# Fitting a helical minibinder to a bacterial mRNA interferase

How can two helices cover a surface where oily side chains lie among charged ones? They must shield the hydrocarbon from water without stranding polar groups or crowding like charges. Our target, a bacterial mRNA interferase, poses this problem to a 91-residue minibinder. All structures and binding outcomes here are computer predictions, not measurements.

Target sequence: MTKKSFPKRYEIFYADLNPTIGSEIKKVRPVVIISQNEMNKYLKTVVVCPLTSKLHPMWKSRIQIECAKTQSEIAIDQIRTISKQRLKKKIDSLAPDISAQLRFIITEMYGE

Starting binder: GDDFEEVIEEFNRIMMEEFEQAEELEEELRAMLERVAGSKGKGDERREEIEEIRRAIQEINREHWRQFIRLERQFLRPLRRAERRERRRRS

Predicted structure:
């Protein structure tokens, strides 16, 4: 029996971040999945960091990345849980060095 | 089996509750930020208020991650264990 497809850790999706799903497209933003695959497979939610084009390169909570040919940042300081229903198209996946950097920063900022 | 489904349902319930609470407060703070950014006020006071609101949003996100990590540690091992038992029953 094959398992259903599910969003995988470090994949980047467009996501509807409007308060009501499908209400306005102004808050459709890229997000990177940071929750583990066991959760992503079975839960109705994922934990994500949004991407933003409002760059703050001096902030240690930001990782500089090019996504869809646009200079962006992974905003680790804006981590949040969203419903999988908010995920739209997969657009990319993080390279291993970037995902390692993300894990390092998460541990530095939030690890106890 | 029932224990696999129960673990998934419990974890889903907790995660949805955390999402809804954090989203409501964050939306309130973002609306406040928009009002302050659009107001006529003294620059230093407006800048300080904006920074206060930004710090509050960051703290919400920091607490959200800490709670998520605690829940992840609580539930991953039981979830993996329940999944393994379910596969044995099917084979």
């Amino acid at each position: 029996m094959t398992k259903k497809s599910f969003p995988k850790r470090y994949e980047i999706f467009y996501a509807d971040l409007n308060p009501t799903i499908g209400s306005e497209i102004k808050k459709v933003r890229p997000v990177v999945i940071i929750s583990q695959n066991e959760m992503n497979k079975y839960l109705k939610t994922v934990v994500v960091c949004p991407l933003t084009s409002k760059l703050h390169p001096m902030w240690k909570s930001r990782i500089q990345i090019e996504c869809a040919k646009t200079q962006s940042e992974i905003a680790i300081d804006q981590i949040r849980t969203i419903s999988k229903q908010r995920l739209k198209k997969k657009i990319d996946s993080l390279a291993p060095d970037i995902s390692a950097q993300l894990r390092f920063i998460i541990t530095e900022m939030y690890g106890e | 089996g029932d224990d696999f489904e129960e673990v998934i349902e419990e974890f889903n319930r907790i995660m949805m509750e955390e999402f809804e609470q954090a989203e409501e407060l964050e939306e309130e703070l973002r609306a406040m930020l928009e009002r302050v950014a659009g107001s006529k006020g003294k620059g230093d006071e407006r800048r300080e208020e904006i920074e206060e609101i930004r710090r509050a949003i960051q703290e919400i996100n920091r607490e959200h991650w800490r709670q998520f990590i605690r829940l992840e540690r609580q539930f991953l091992r039981p979830l993996r264990r329940a999944e393994r038992r379910e596969r044995r029953r099917r084979s």

Each variant is built from the reference, the best design so far, and compared with it. Mutations are always in the binder, and the residues it contacts are the target's.

## Variant 1

Q: On helix 1, Asn12 touches Leu43 and hydrogen-bonds to the Lys44 backbone. On helix 2, Gln58 grazes Asp77 and Glu83 hydrogen-bonds to Tyr42. What does N12W+Q58R+E83Y do?

A: The predicted effect is negative. The binder cannot be placed reliably, so contacts offer no explanation.

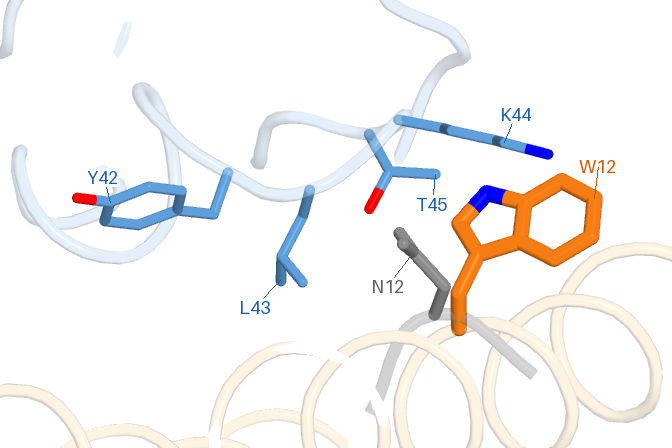
N12W is overlaid on the earlier pose, with the old side chain gray, the new one orange, and target Leu43 and Lys44 blue. Throughout, dashed lines are the polar contacts of just the one model drawn; the text counts only contacts that most of the models share.

## Variant 2

Q: Binder Ile8 rests on Tyr42, Phe19 covers Thr81 and Ile82, and Arg54 brushes Trp59. How does I8V+F19Q+R54K fare?

A: The modelled interaction is essentially unchanged, and the reference stays. Val8 still reaches Tyr42 and Gln19 keeps Thr81, suggesting some tolerance at these helix 1 sites.

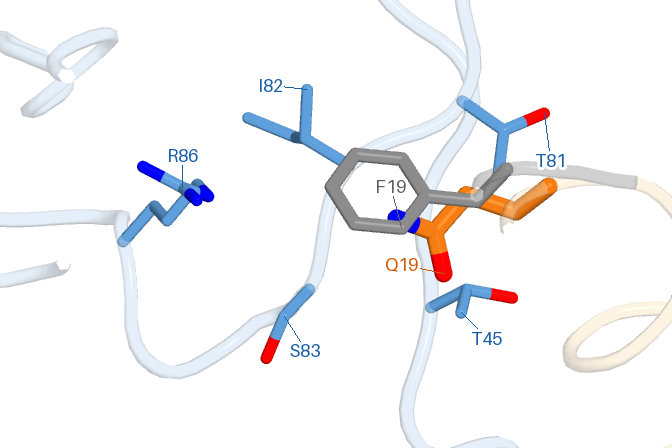
F19Q is shown beside target Thr81 and Ile82.

## Variant 3

Q: Helix 2's Glu72 hydrogen-bonds to Gln36 and touches Met39. What if it changes along with those same helix 1 sites, in I8V+F19Y+E72K?

A: Predicted binding holds level, so nothing is kept. Tyr19 adds contact with Ser83 and a hydrogen bond to Arg86, while Lys72 merely touches Gln36. Gains and losses may cancel.

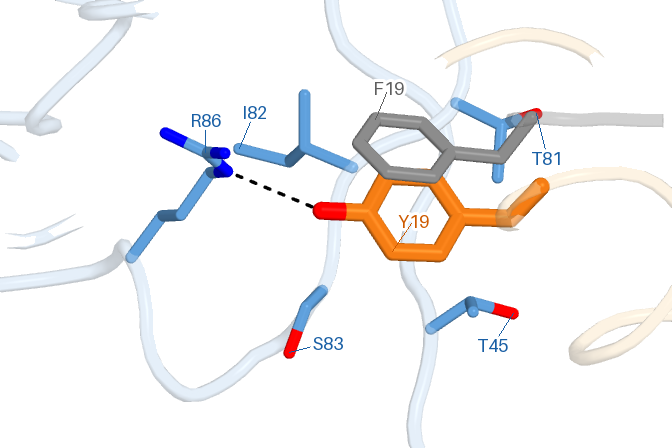
F19Y appears with target Thr81, Ser83 and Arg86.

## Variant 4

Q: Glu26 on helix 1 forms a salt bridge with Arg80, while Phe75 on helix 2 has no lasting partner. What follows from E26M+F75M?

A: The modelled interaction gets stronger, making this the reference. Met26 gives up the bridge, but Met75 settles against Met39 and Leu43. A flexible chain may fit this oily patch better than a ring, though neither mutation is tested alone.

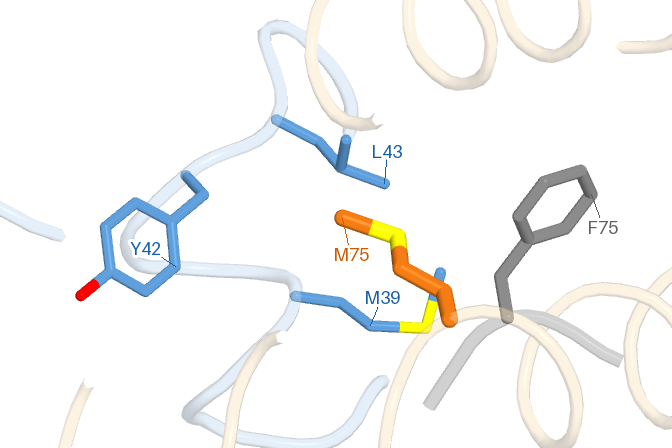
F75M is drawn with target Met39, Tyr42 and Leu43.

## Variant 5

Q: Along helix 2, Trp65 lies against Ile34, Ile79, Ile106 and Tyr110, Met75 against Met39 and Leu43, and Leu76 against Glu38. What about W65I+M75F+L76Y?

A: This is expected to be a weaker binder. The pose moves, Ile65 retains only Ile79 and Tyr110, and Phe75 just skims Met39. Lost hydrophobic packing probably outweighs Tyr76's added contact with Met39.

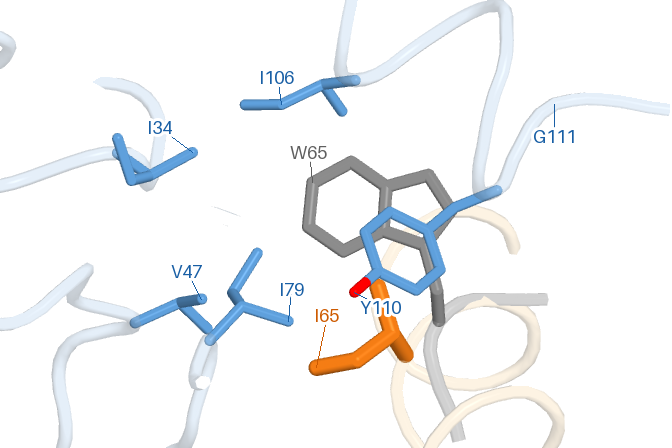
W65I is shown among target Ile34, Ile79, Ile106 and Tyr110.

## Variant 6

Q: Binder Gln58 grazes Met109 and Tyr110, Arg62 touches Tyr110 and hydrogen-bonds to the Met109 backbone, and Glu86 meets Met1. Where does Q58L+R62V+E86Y lead?

A: The predicted effect is strongly negative. Val62 touches Met109 and Tyr110, but its side chain cannot hydrogen-bond. The binder shifts and Trp65 loses Ile34, so poorer seating of helix 2 may be responsible.

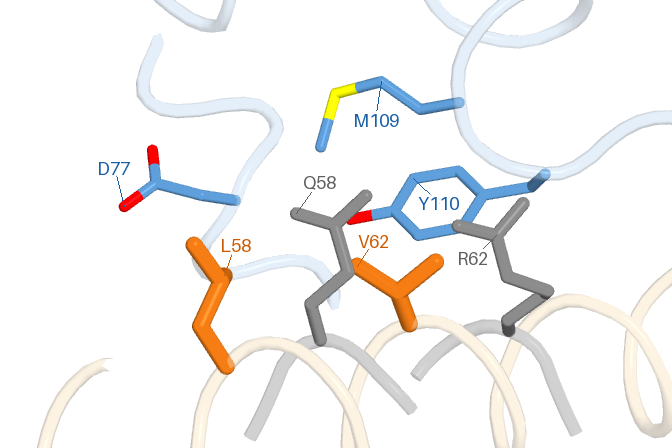
R62V and Q58L appear with target Asp77, Met109 and Tyr110.

## Variant 7

Q: Met26 and Ala37 on helix 1 lack stable contacts, and Gln58 only skims Met109 and Tyr110. What does M26W+A37D+Q58H bring?

A: A stronger binder is expected, and all three mutations carry forward. Trp26 lies against Gln78 and Arg80, Asp37 hydrogen-bonds to His56, and His58 sits on Met109 and Tyr110. Each plausibly engages an underused position.

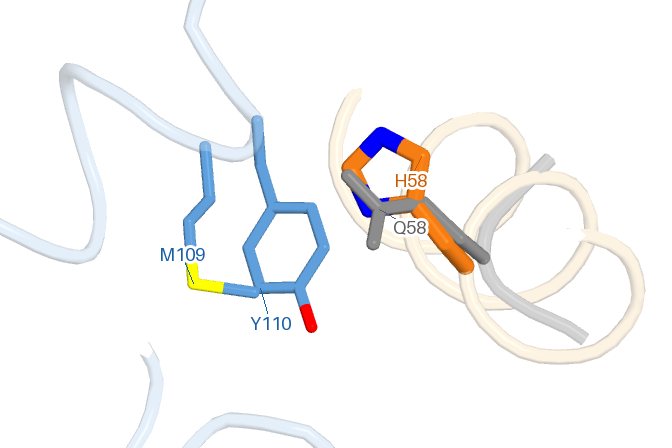
Q58H is shown beside target Met109 and Tyr110.

## Variant 8

Q: On helix 2, Glu51 has no regular partner, Glu72 hydrogen-bonds to Gln36 and touches Met39, and Leu76 meets Glu38. How does E51Q+E72S+L76K compare?

A: The predicted effect is positive, giving a new reference. Of the three, only Ser72 holds a contact, with Met39. Its small size may let binder Phe68 reach Gln36, as it now does, but the contacts explain little else.

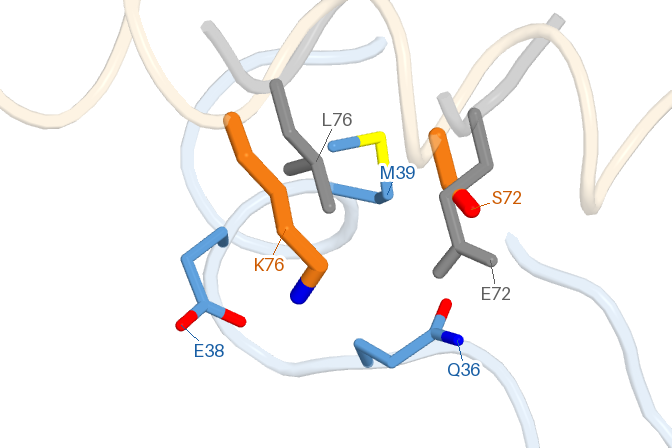
E72S and L76K are drawn with target Gln36, Glu38 and Met39.

## Variant 9

Q: Binder Leu33 brushes Trp59, Arg47 is unengaged, and Arg66 hydrogen-bonds to the Tyr110 backbone. What happens with L33E+R47E+R66Q?

A: The modelled interaction gets weaker. Gln66 preserves the backbone bond, but neither glutamate finds a partner. Binder Asp37 and His58 lose hydrogen bonds, which may account for the decline.

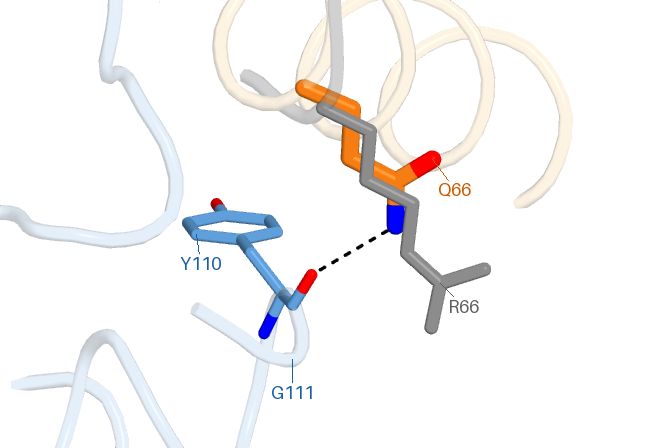
R66Q appears beside target Tyr110 and Gly111.

## Variant 10

Q: In helix 2, Arg62 leans on Tyr110, Phe68 contacts Ser35, Gln36, Met39 and Val47, and Glu86 is now free. What of R62K+F68Y+E86A?

A: We expect a weaker binder. Lys62 keeps Tyr110 and Tyr68 hydrogen-bonds to the Gln36 backbone. The cost may lie elsewhere: binder His58 loses its bond to Met109, and binder Arg30 approaches the similarly charged Lys27.

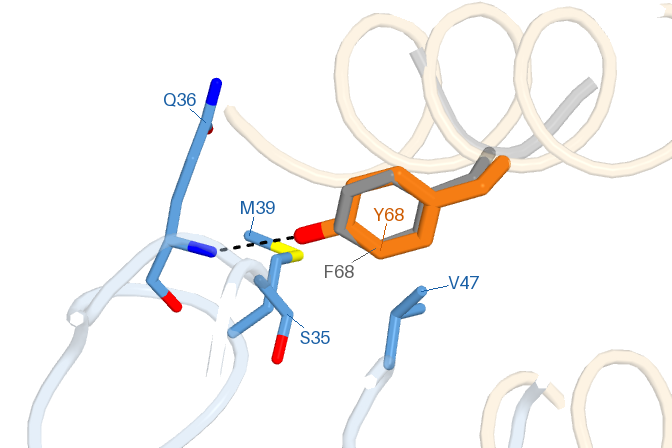
F68Y is shown with target Ser35, Gln36, Met39 and Val47.

## Variant 11

Q: Binder Phe68 occupies that same site, Glu83 pairs with Lys41, and Glu86 has no partner. What does F68M+E83D+E86D do?

A: The modelled interaction gets much weaker. Met68 keeps only Met39 and Val47, and the shorter Asp83 drops the salt bridge. Either the missing ring or the lost charge pair could contribute.

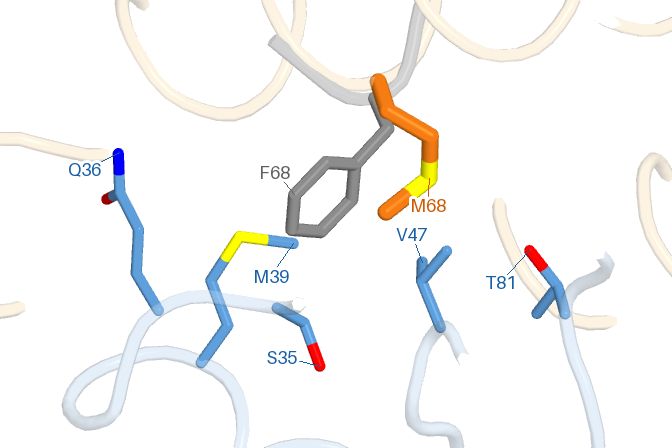
F68M appears among target Ser35, Gln36, Met39 and Val47.

## Variant 12

Q: Met16 on helix 1 touches Thr45, and Phe68 sits by Gln36 and Met39. How does M16A+F68Y turn out?

A: The predicted effect is about neutral, and the reference stands. Ala16 loses Thr45 while Tyr68 bonds to the Gln36 backbone, perhaps an even trade.

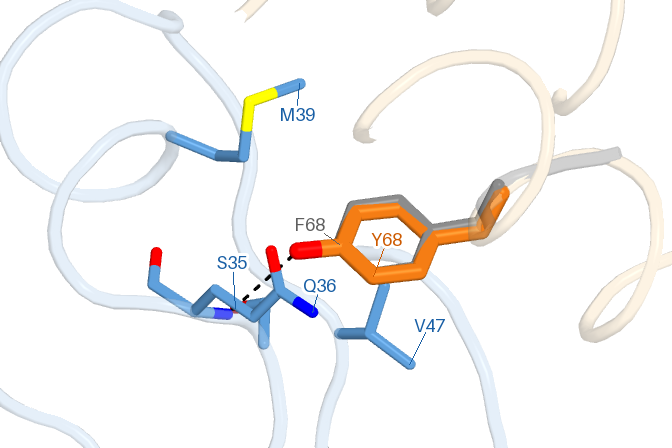
F68Y is drawn beside target Gln36 and Met39.

## Variant 13

Q: Binder Glu24 makes no lasting contact, Asp37 hydrogen-bonds to His56, and Trp65 nestles among Ile34, Val47, Ile79, Ile106 and Tyr110. What comes of E24F+D37T+W65F?

A: This is expected to be a far weaker binder, with no dependable pose to inspect. Phenylalanine may underfill the tryptophan's site, as isoleucine seemed to, but the other mutations could share the blame.

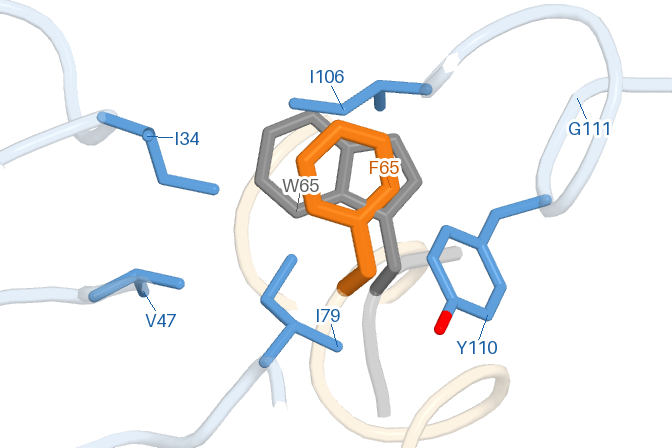
W65F is shown with target Ile34, Val47, Ile79, Ile106 and Tyr110.

## Variant 14

Q: Arg30 on helix 1 touches Gln78, while on helix 2 Arg47 is unengaged and Phe68 adjoins Gln36. What results from R30D+R47E+F68Y?

A: The modelled interaction gets stronger, and this becomes the reference. Asp30 forms a salt bridge with Arg80, replacing those from binder Glu23 and Glu27. Tyr68 hydrogen-bonds to both backbone and side chain of Gln36, and Glu47 stays free. Since earlier variants with F68Y brought no gain, the charge reversal beside Arg80 or the combination may matter.

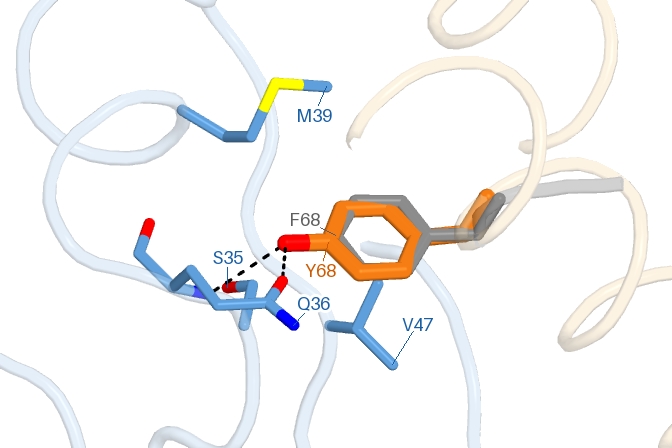
F68Y appears with target Ser35, Gln36 and Val47.

## Variant 15

Q: Along helix 1, Met15 touches Thr45 and Thr81, Phe19 covers Thr81, Ile82, Ser83 and Arg86, and Leu33 grazes Gln78. What about M15I+F19R+L33E?

A: The predicted effect is sharply negative. Ile15 keeps only Thr45, and Arg19 exchanges the ring's packing for a positive charge near Arg86. Repulsion is a plausible cause, as glutamine and tyrosine were tolerated there.

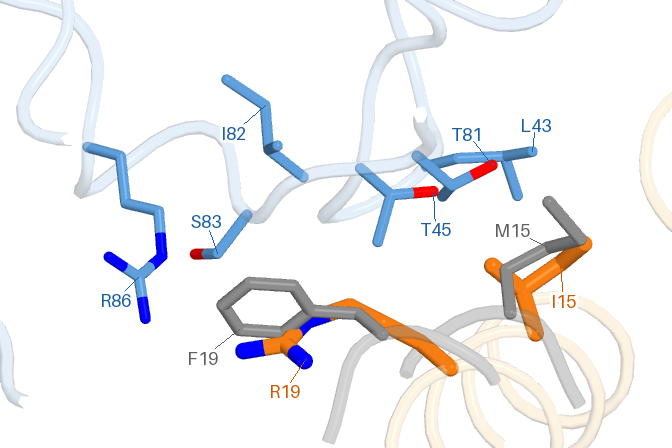
F19R and M15I are drawn with target Thr45, Thr81 and Arg86.

## Variant 16

Q: Binder Phe11 lightly touches Met39 and Leu43, Glu47 is free, and Ser72 meets Met39. How does F11W+E47Q+S72K fare?

A: A weaker binder is expected. Trp11 only brushes Leu43, and Lys72 presses on Gln36, whose side chain loses its bond to binder Tyr68. Lysine may disturb that bond, which did not exist when variant 3 tolerated it.

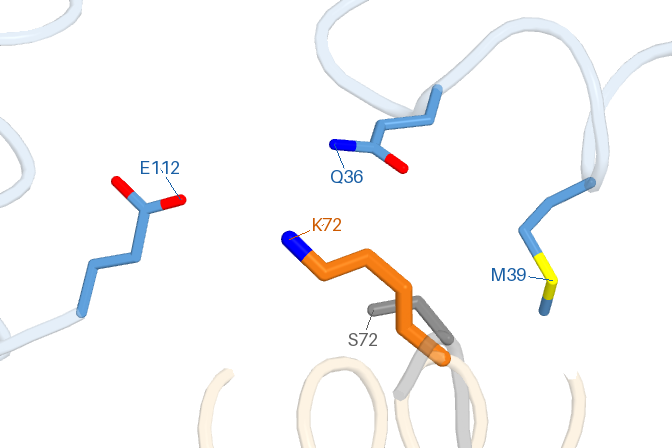
S72K is shown beside target Gln36, Met39 and Glu112.

## Variant 17

Q: Binder Phe4 rests on Tyr42, Glu18 hydrogen-bonds to Thr81, and Tyr68 to Gln36. What does F4L+E18R+Y68P produce?

A: The modelled interaction gets far weaker. Leu4 retains Tyr42, but Arg18 loses Thr81 and Pro68 scarcely reaches Val47 and Thr81. Proline removes the ring and its hydrogen bonds, and probably strains helix 2.

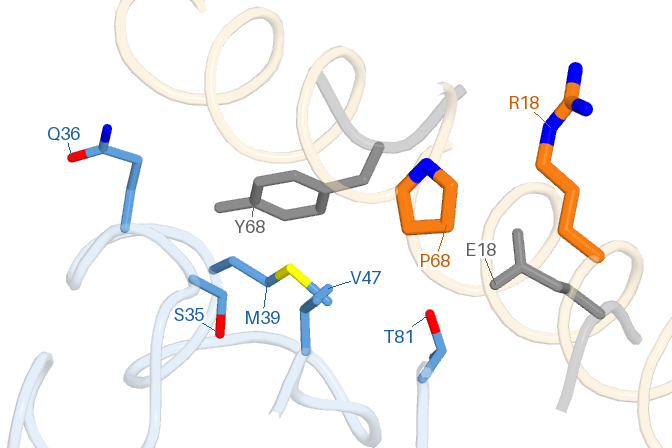
Y68P and E18R appear with target Gln36, Val47 and Thr81.

## Variant 18

Q: On helix 2, Arg54 touches Trp59, hydrogen-bonds to Ser61 and pairs with Asp77. Arg66 bonds to the Tyr110 backbone, and Ile69 meets Glu112. Where does R54L+R66Q+I69M lead?

A: The predicted effect is positive, and the mutations are kept. Leu54 rests against Asp77, Gln66 retains the backbone bond, and both Gln66 and Met69 touch Glu112. Elsewhere, binder Asp30 gains a salt bridge with Arg29, Asp37 reaches Lys54, and Glu47 reaches His56. Removing the long arginine at position 54 may let this region settle closer.

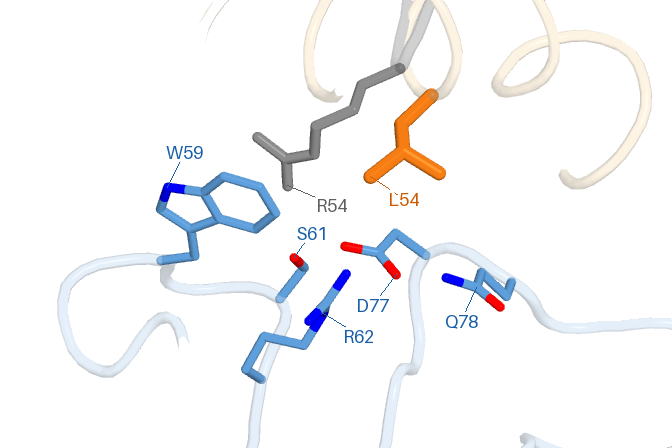
R54L is drawn with target Trp59, Ser61 and Asp77.

## What this target wants

Variant 18 is the best design overall. Its interface is confidently modelled, and it is expected to be a far stronger binder than the starting design.

Final binder: GDDFEEVIEEFNRIMMEEFEQAEELWEELDAMLERVDGSKGKGDEREEEIQEILRAIHEINREHWQQYMRLSRQMKRPLRRAERRERRRRS

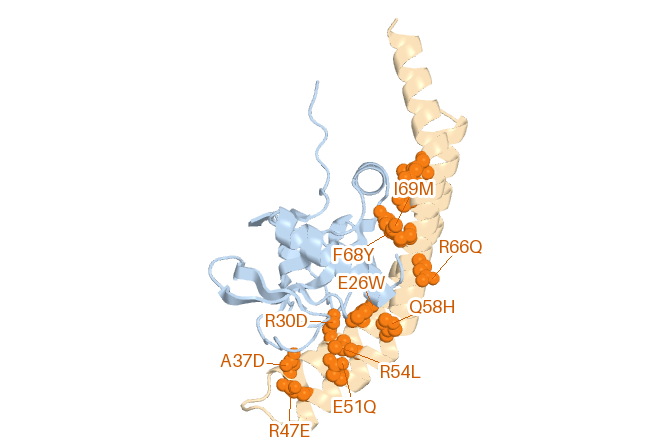
The final complex shows the target in pale blue and the binder in pale orange, with side chains changed from the start as orange spheres.

On helix 2, the predictions favor tryptophan at 65 for the hydrophobic site around target Ile79 and Tyr110, and an aromatic ring at 68, where tyrosine can also bond to Gln36. The best design surrounds these with histidine at 58, arginine at 62, a small serine at 72 and a flexible methionine at 75.

On helix 1, they favor asparagine at 12 for the Lys44 backbone, an uncharged residue at 19, tryptophan at 26 against Arg80, and aspartates at 30 and 37 facing the target's arginines and His56.

They disfavor shrinking Trp65, removing the ring at 68, placing positive charge beside target Arg86, and crowding Tyr68 with lysine at 72. Because mutations always came in groups, each preference remains an inference.